The binder covers a compact patch on the target, tyrosine--tRNA ligase from Clostridium sp.: a loop rich in greasy residues, the positively charged helix that follows it, and the edge of a nearby strand. The enzyme attaches tyrosine to its matching tRNA. Everything said here about structure and binding is calculated; none of it has been measured in a laboratory.

Target sequence: MSTVPMVSISKDMINANILEILVQTEIVPSKAEGRRLIQQGGLTINEEKISDVNALFNENFLVDGSALVKRGKKKFYKLIVQ

Starting binder sequence: DDRIIRIAERMKRSAEDPDDKESFEKFVRYIREAANTTDRARARDLIDFARMIVDFYPGAEENPDARELRRLLAELRRRYQ

The target loop runs from Glu26 to Ser30, with Pro29 prominent. The helix beyond it offers Lys31, Arg35 and Arg36, along with the acidic Glu33, and Arg71 sits on the strand. The binder is a small helical protein of 81 residues. Its helix 2 and the loop before it bring mostly acidic and polar side chains to this surface, while helix 3 brings mostly greasy ones. Each mutant below is compared with the incumbent, the best design so far, which at first is the starting design.

## Mutant 1

Q: On the binder's helix 2, Asp19 packs on the target's Ala32 and forms a salt bridge with its Arg35. In a loop, the binder's Pro58 packs on target Arg36. After Asp19Ser + Pro58Lys, how well is this binder predicted to bind?

A: Probably much less well than before, so the incumbent stays. The model finds no reliable placement for the mutant, and new contacts cannot be read. A likely reason is charge: Ser cannot pair with Arg35, and Lys brings a positive charge towards Arg36.

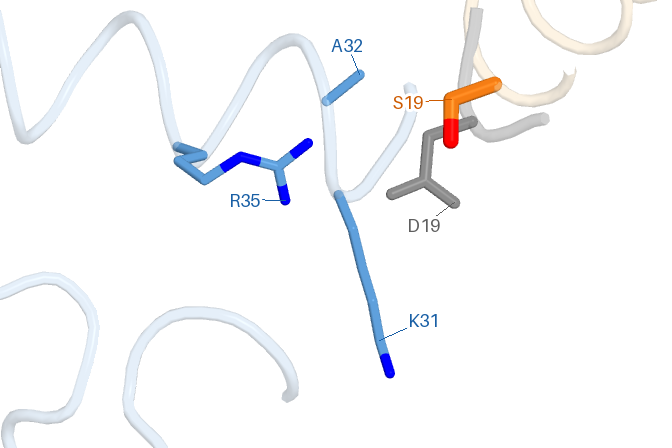
Close-up of Asp19Ser, with the old side chain in gray, the new one in orange and target residues Lys31, Ala32 and Arg35 in blue. Only one of the repeated predictions is pictured each time, with dashes for its possible hydrogen bonds; the text goes by what most predictions agree on, which may be fewer bonds.

## Mutant 2

Q: Asp20 on helix 2 forms a salt bridge with target Arg36, though it also lies near the like-charged Glu33. Met52 on helix 3 packs on target Val28, Pro29 and Arg71. Identify the impact of Asp20Glu + Met52Gln on the predicted binding strength.

A: Predicted binding strength falls sharply, and the incumbent is kept. No dependable pose emerges. Glu keeps the negative charge of Asp, so the polar Gln in place of a greasy Met may be the greater problem, but the pair cannot be separated here.

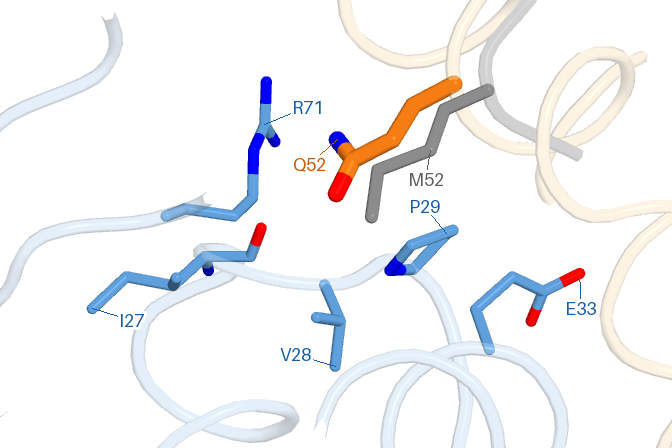
Close-up of Met52Gln with target residues Ile27, Val28, Pro29, Glu33 and Arg71.

## Mutant 3

Q: Asp17, in the loop before helix 2, forms a salt bridge with target Arg35. Phe49 on helix 3 packs on target Glu26, Ile27, Val28 and Pro29. Is it correct to say that the Asp17Trp + Phe49Val variant is predicted to outperform the incumbent?

A: Incorrect; it is predicted to do far worse, and the incumbent remains. Trp17 makes no lasting contact with the target, and Val49 keeps only Pro29. Binder Asp48 gains a salt bridge with target Lys75, which evidently does not compensate. Trp17 is bulky and uncharged, so it may suit a spot facing Arg35 poorly.

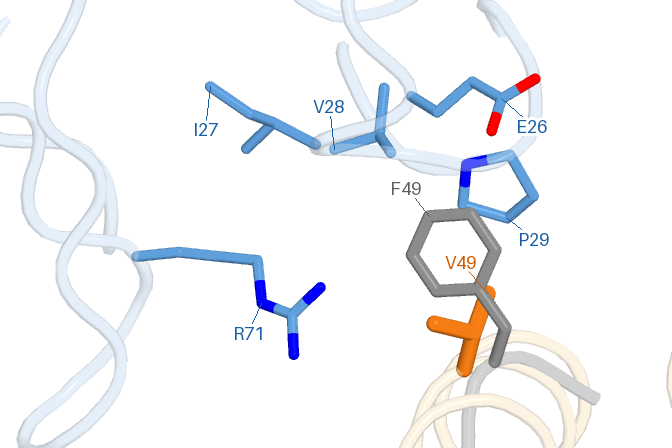
Close-up of Phe49Val with target residues Glu26, Ile27, Val28, Pro29 and Arg71.

## Mutant 4

Q: Asp19 packs on target Ala32 and pairs with Arg35, while Ile53 on helix 3 packs on target Pro29. Could you say whether Asp19Glu + Ile53Val is likely to hurt the predicted interaction?

A: Yes, it likely does, by a clear margin, so the incumbent stands. Glu19 keeps the salt bridge with Arg35 but no longer packs on Ala32, and Val53 still rests on Pro29. These contacts are so close to the old ones that they do not really explain the drop.

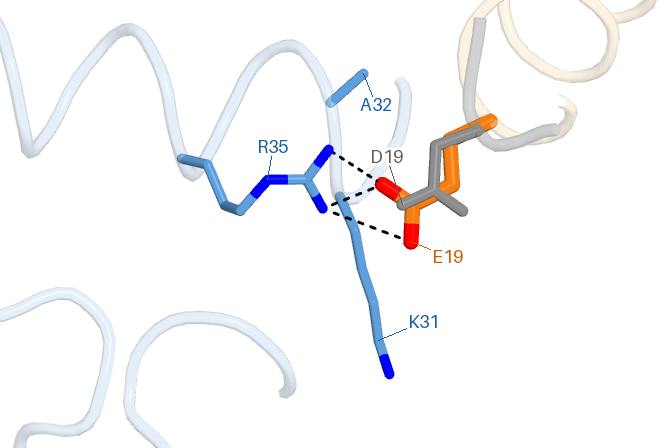
Close-up of Asp19Glu with target residues Lys31, Ala32 and Arg35.

## Mutant 5

Q: Asp20 pairs with target Arg36 despite its closeness to Glu33, and Ile53 packs on target Pro29. After Asp20Val + Ile53Leu, how well is this binder expected to bind?

A: Probably far less well than before; the incumbent is retained. The model gives no trustworthy pose. Val has no charge with which to hold Arg36, which may account for much of the loss, although Leu53 changes at the same time.

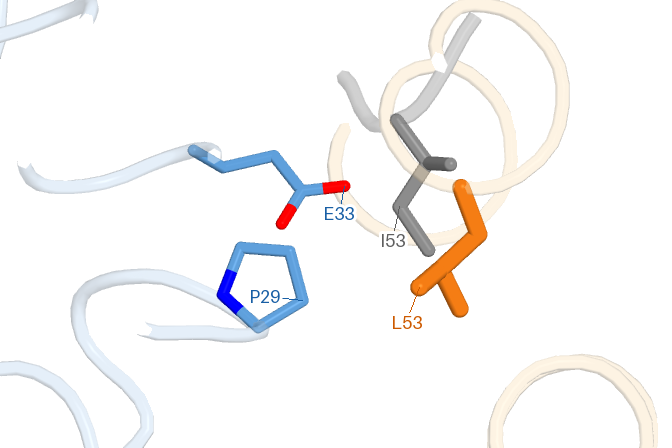
Close-up of Ile53Leu with target residues Pro29 and Glu33.

## Mutant 6

Q: Phe49 packs on target Glu26, Ile27, Val28 and Pro29. Glu61, in a loop, has no steady contact with the target. Identify the impact of Phe49Leu + Glu61Pro on the predicted binding strength.

A: Predicted binding strength increases clearly, and this mutant becomes the incumbent, carrying Leu49 and Pro61 forward. Leu49 packs only on Pro29, and Pro61 still touches nothing steadily. Binder Arg42, however, gains a salt bridge with target Glu26. That opposite-charge pair may help, though the contacts do not show how much either mutation contributes.

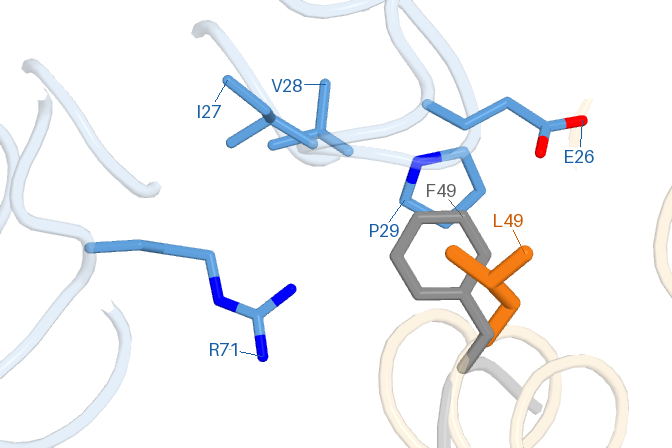
Close-up of Phe49Leu with target residues Glu26, Ile27, Val28, Pro29 and Arg71.

## Mutant 7

Q: Asp20 still pairs with target Arg36 near Glu33, and Leu49 now packs on target Pro29. Is it correct to say that the Asp20Glu + Leu49Ala variant is predicted to outperform the incumbent?

A: Incorrect; it is predicted to fall far short, and the incumbent holds. No clear pose results. Ala is much smaller than Leu and offers little greasy surface to Pro29, a plausible cause, but Glu20 may share the blame.

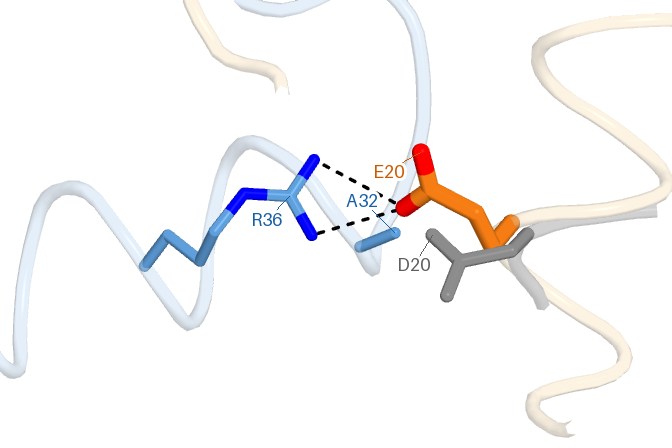
Close-up of Asp20Glu with target residues Ala32 and Arg36.

## Mutant 8

Q: In the incumbent, Asp19 packs on target Ala32 and Arg35 and forms a salt bridge with Arg35; Leu49 packs on target Pro29. Is Asp19Val + Leu49Thr likely to hurt the predicted interaction?

A: Yes, severely, so the incumbent is unchanged. Val19 keeps only Ala32. Thr49 still packs on Pro29 and hydrogen-bonds to Arg71. Binder Asp45 and Asp48 pick up contacts with target Lys75, and Asp45 also reaches Tyr77. In exchange, the salt bridges from Asp17 to Arg35 and from Arg42 to Glu26 vanish, as does Met52's packing on Pro29. Losing charge pairs at Arg35 probably matters.

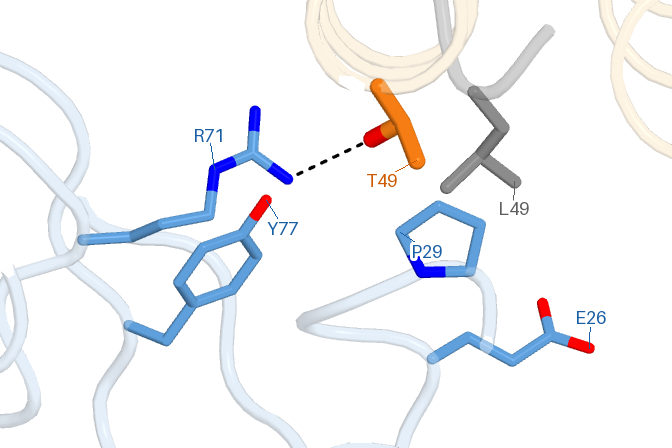
Close-up of Leu49Thr with target residues Glu26, Pro29, Arg71 and Tyr77.

## Mutant 9

Q: Asp17 and Asp19 both form salt bridges with target Arg35, and Asp19 also packs on Ala32. After Asp17Trp + Asp19Val, how well is this binder predicted to bind?

A: Probably much less well than before, and the incumbent stays. The mutant has no pose worth reading. Both negative partners of Arg35 are gone at once, which is a likely reason for the loss.

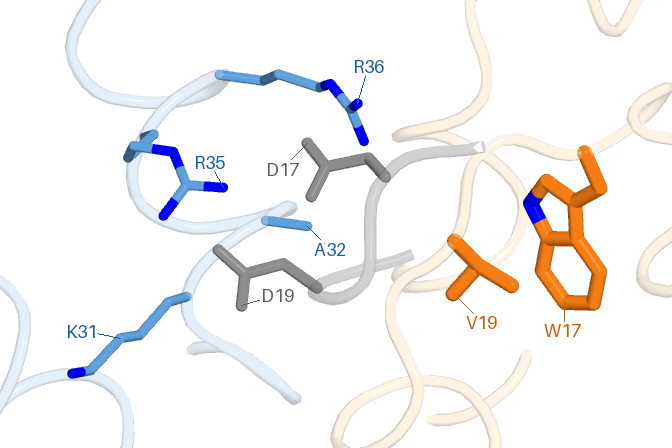
Close-up of Asp19Val and Asp17Trp, the variant laid onto the earlier design's pose, with target residues Lys31, Ala32, Arg35 and Arg36.

## Mutant 10

Q: Lys26 on helix 2 hydrogen-bonds to the backbone of target Pro29, and Leu49 packs on the same proline. Identify the impact of Lys26Arg + Leu49Glu on the predicted binding strength.

A: Predicted binding strength drops heavily; the incumbent is kept. Again the placement is too uncertain to interpret. Arg resembles Lys in charge, whereas Glu puts a charge where a greasy side chain met Pro29, so position 49 is the likelier culprit, without proof.

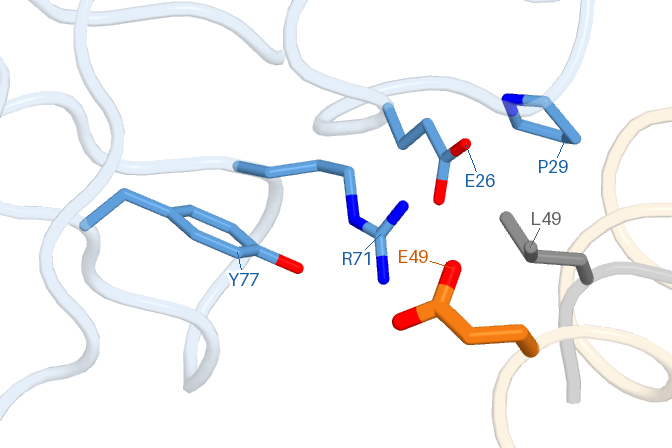
Close-up of Leu49Glu with target residues Glu26, Pro29, Arg71 and Tyr77.

## Mutant 11

Q: Ser23 on helix 2 hydrogen-bonds to target Ser30 and Glu33, and Tyr30 on the same helix packs on target Pro29. Is it correct to say that the Ser23His + Tyr30Gly variant is predicted to outperform the incumbent?

A: Incorrect; it is predicted to be far weaker, so the incumbent remains. The model cannot settle the complex. Gly has no side chain and tends to loosen helices, which may contribute, as may the much larger His in place of Ser.

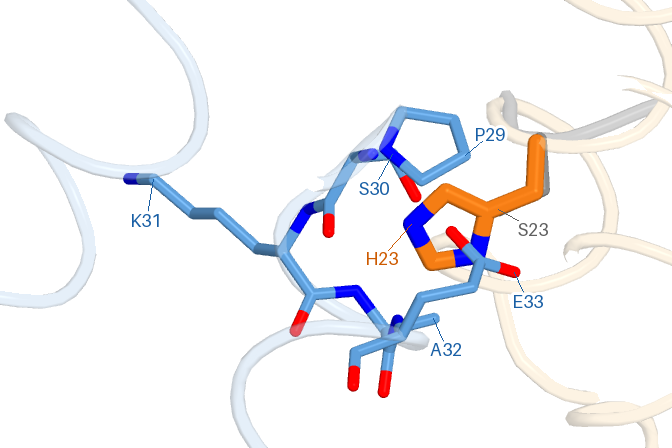
Close-up of Ser23His, the variant laid onto the earlier design's pose, with target residues Pro29, Ser30, Lys31, Ala32 and Glu33.

## Mutant 12

Q: Lys26 hydrogen-bonds to the backbone of target Pro29, and Leu49 packs on that residue. Is Lys26Leu + Leu49Gln likely to hurt the predicted interaction?

A: Yes, clearly, though not drastically; the incumbent stays. Leu26 now packs on Pro29, and Gln49 hydrogen-bonds to the backbone of Glu26. Tyr30 loses its contact with Pro29, and Arg42 its salt bridge with Glu26. Trading greasy contact at position 49 for a polar one may be unfavorable here.

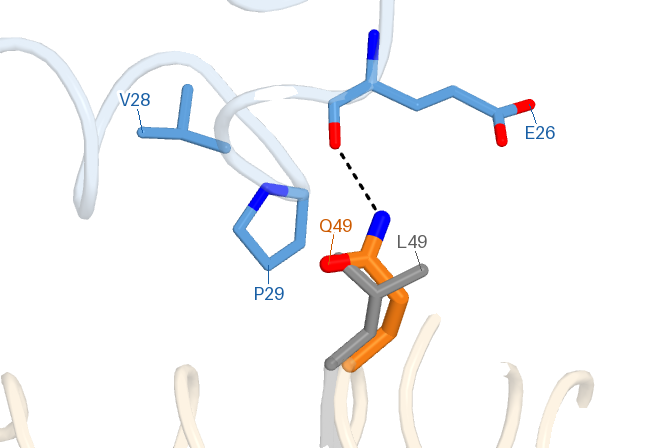
Close-up of Leu49Gln with target residues Glu26, Val28 and Pro29.

## Mutant 13

Q: Ser23 hydrogen-bonds to target Ser30 and Glu33, while Ile53 packs on target Pro29. After Ser23Thr + Ile53Val, how well is this binder expected to bind?

A: Probably far less well than before, leaving the incumbent in place. There is no firm pose to inspect. Thr keeps the hydroxyl group of Ser but is bulkier, and that extra size may not fit; this remains a guess.

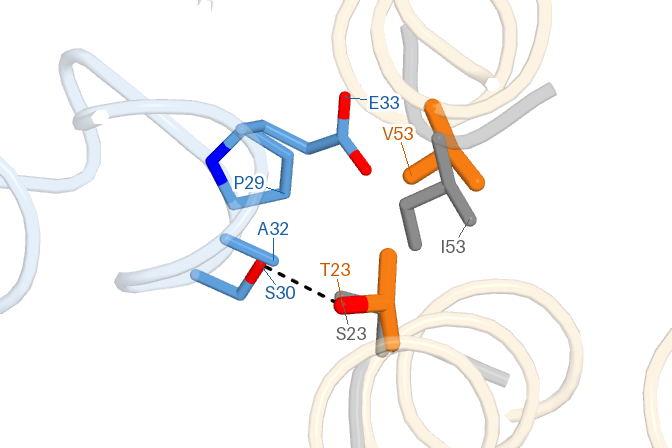
Close-up of Ser23Thr and Ile53Val with target residues Pro29, Ser30, Ala32 and Glu33.

## Mutant 14

Q: Asp20 pairs with target Arg36 beside Glu33, and Tyr30 packs on target Pro29. Identify the impact of Asp20Glu + Tyr30Trp on the predicted binding strength.

A: Predicted binding strength decreases greatly, and the incumbent is not replaced. Yet Glu20 keeps the salt bridge with Arg36 and the closeness to Glu33, and Trp30 still packs on Pro29. The contacts do not explain the result.

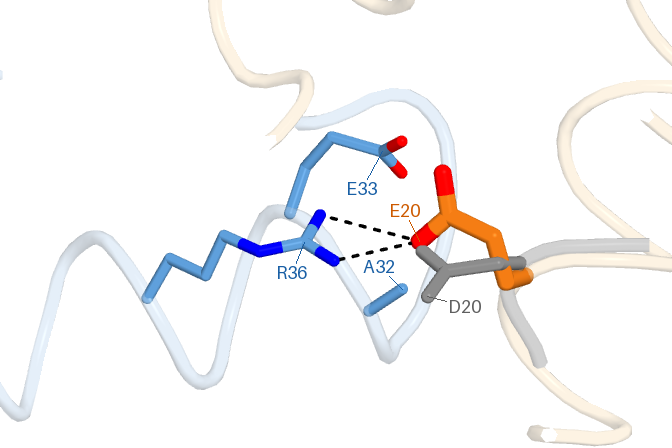
Close-up of Asp20Glu with target residues Ala32, Glu33 and Arg36.

## Mutant 15

Q: Asp17 forms a salt bridge with target Arg35, and Ile53 packs on target Pro29. Is it correct to say that the Asp17Gln + Ile53Val variant is predicted to outperform the incumbent?

A: Incorrect; its predicted performance is about on par, and the incumbent stays. Gln17 has no steady contact with the target, while Val53 still packs on Pro29. Asp19 can also pair with Arg35, which may be why the loss of Asp17's charge costs so little.

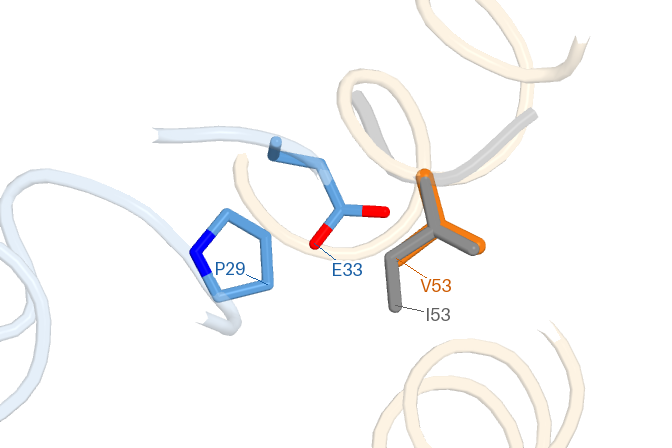
Close-up of Ile53Val with target residues Pro29 and Glu33.

## Mutant 16

Q: Tyr30 packs on target Pro29, and Phe56 on helix 3 packs on target Glu33, Arg36, Leu37 and Gln40. Is Tyr30Met + Phe56Tyr likely to hurt the predicted interaction?

A: No, it should actually help, and clearly. This mutant becomes the incumbent, with Met30 and Tyr56 carried forward. Met30 has only a faint contact with Pro29. Tyr56 keeps all four of Phe56's partners, and its backbone hydrogen-bonds to Arg36. Asp19 gains a salt bridge with Lys31 but stops packing on Ala32. Tyr keeps the aromatic ring and adds polarity, which may suit these mixed surroundings.

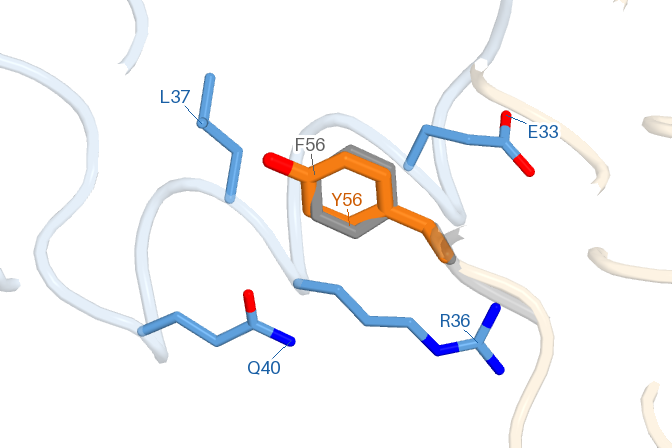
Close-up of Phe56Tyr with target residues Glu33, Arg36, Leu37 and Gln40.

## Mutant 17

Q: Glu22 on helix 2 forms a salt bridge with target Lys31. Lys26 hydrogen-bonds to the backbone of target Pro29 and packs on Ser30. After Glu22Ala + Lys26Thr, how well is this binder predicted to bind?

A: Probably about as well as before, so the incumbent is kept. Ala22 makes no steady contact, Thr26 packs on Pro29, and Asp19 loses its salt bridge with Lys31. Pairing with Lys31 therefore seems to add little, perhaps because other contacts carry the load.

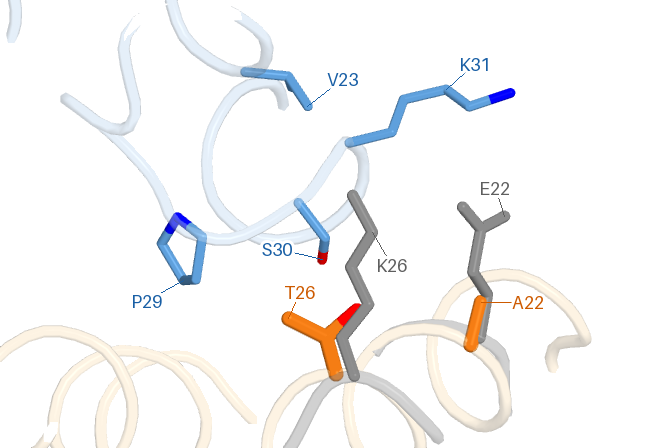
Close-up of Lys26Thr and Glu22Ala with target residues Val23, Pro29, Ser30 and Lys31.

## Mutant 18

Q: Glu22 pairs with target Lys31, and Leu49 now packs on target Glu26, Val28 and Pro29. Identify the impact of Glu22His + Leu49Gln on the predicted binding strength.

A: Predicted binding strength decreases clearly, and the incumbent stands. His22 makes only slight contact with Ser30. Gln49 hydrogen-bonds to the backbone of Glu26 and packs on Pro29, but no longer on Val28; Lys26 also gains packing on Pro29. The polar Gln probably serves this greasy loop less well than Leu.

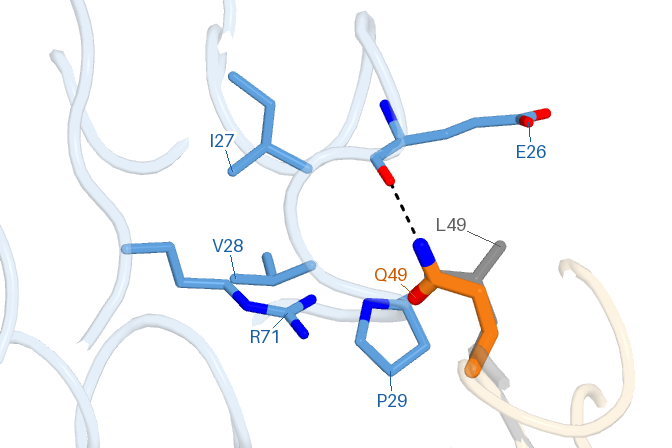
Close-up of Leu49Gln with target residues Glu26, Ile27, Val28, Pro29 and Arg71.

## Mutant 19

Q: Met52 packs on target Val28, Pro29, Glu33 and Arg71, and Pro58 packs on target Arg36. Is it correct to say that the Met52Val + Pro58Phe variant is predicted to outperform the incumbent?

A: Incorrect; it is predicted to do far worse, and the incumbent remains. No convincing pose appears. Val is shorter than Met and may not reach the same partners, though Phe58 could be equally responsible.

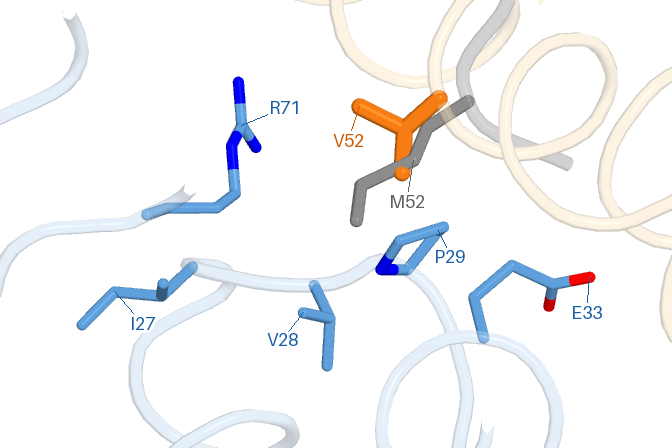
Close-up of Met52Val with target residues Ile27, Val28, Pro29, Glu33 and Arg71.

## The best design

The mutant carrying Tyr30Met + Phe49Leu + Phe56Tyr + Glu61Pro is the best overall, and is predicted to bind far better than the starting design.

Final binder sequence: DDRIIRIAERMKRSAEDPDDKESFEKFVRMIREAANTTDRARARDLIDLARMIVDYYPGAPENPDARELRRLLAELRRRYQ

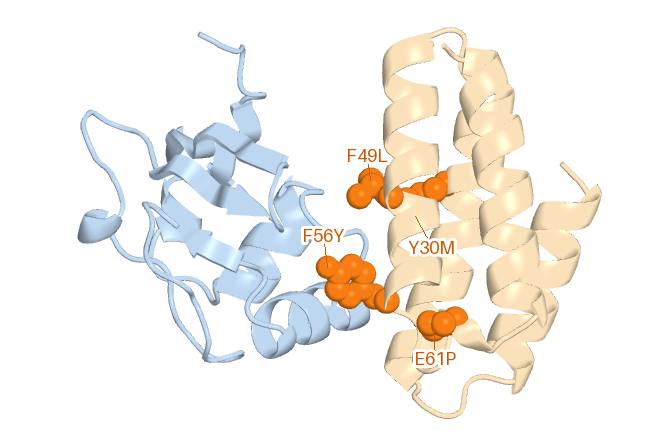
The whole final complex, with the target in pale blue, the binder in pale orange and the side chains that differ from the start as orange spheres.

## What this target wants from a binder

Q: Which positions carry the interface, and what does each need?

A: The predictions favor a greasy helix 3 against the target's loop. Position 49 does best with Leu: Val, Ala, Thr, Glu and Gln all appear in weaker mutants, always beside a second mutation. Met52 looks worth keeping, since Gln and Val both accompany large losses. Position 53 seems to accept Val in place of Ile, at least alongside Gln17. An aromatic residue at position 56 fits, with Tyr part of a clear gain.

Helix 2 needs negative charge facing Arg35 and Arg36. Asp is favored at positions 19 and 20; even Glu appears only in weaker mutants, for reasons the contacts leave open. Position 17 tolerates Gln but not, it seems, Trp. Small Ser23 is best left alone. Positions 22 and 26 look more forgiving, as Ala and Thr there together cost nothing. Met30 belongs to the best design, while Gly and Trp there accompany large losses.

Q: What should be avoided?

A: The predictions advise against polar or charged side chains at position 49, uncharged ones at 19 and 20, and replacing Pro58 with Lys or Phe. Because every mutant combines two mutations, these are leanings rather than proofs, and the share owed to Pro61 stays unknown.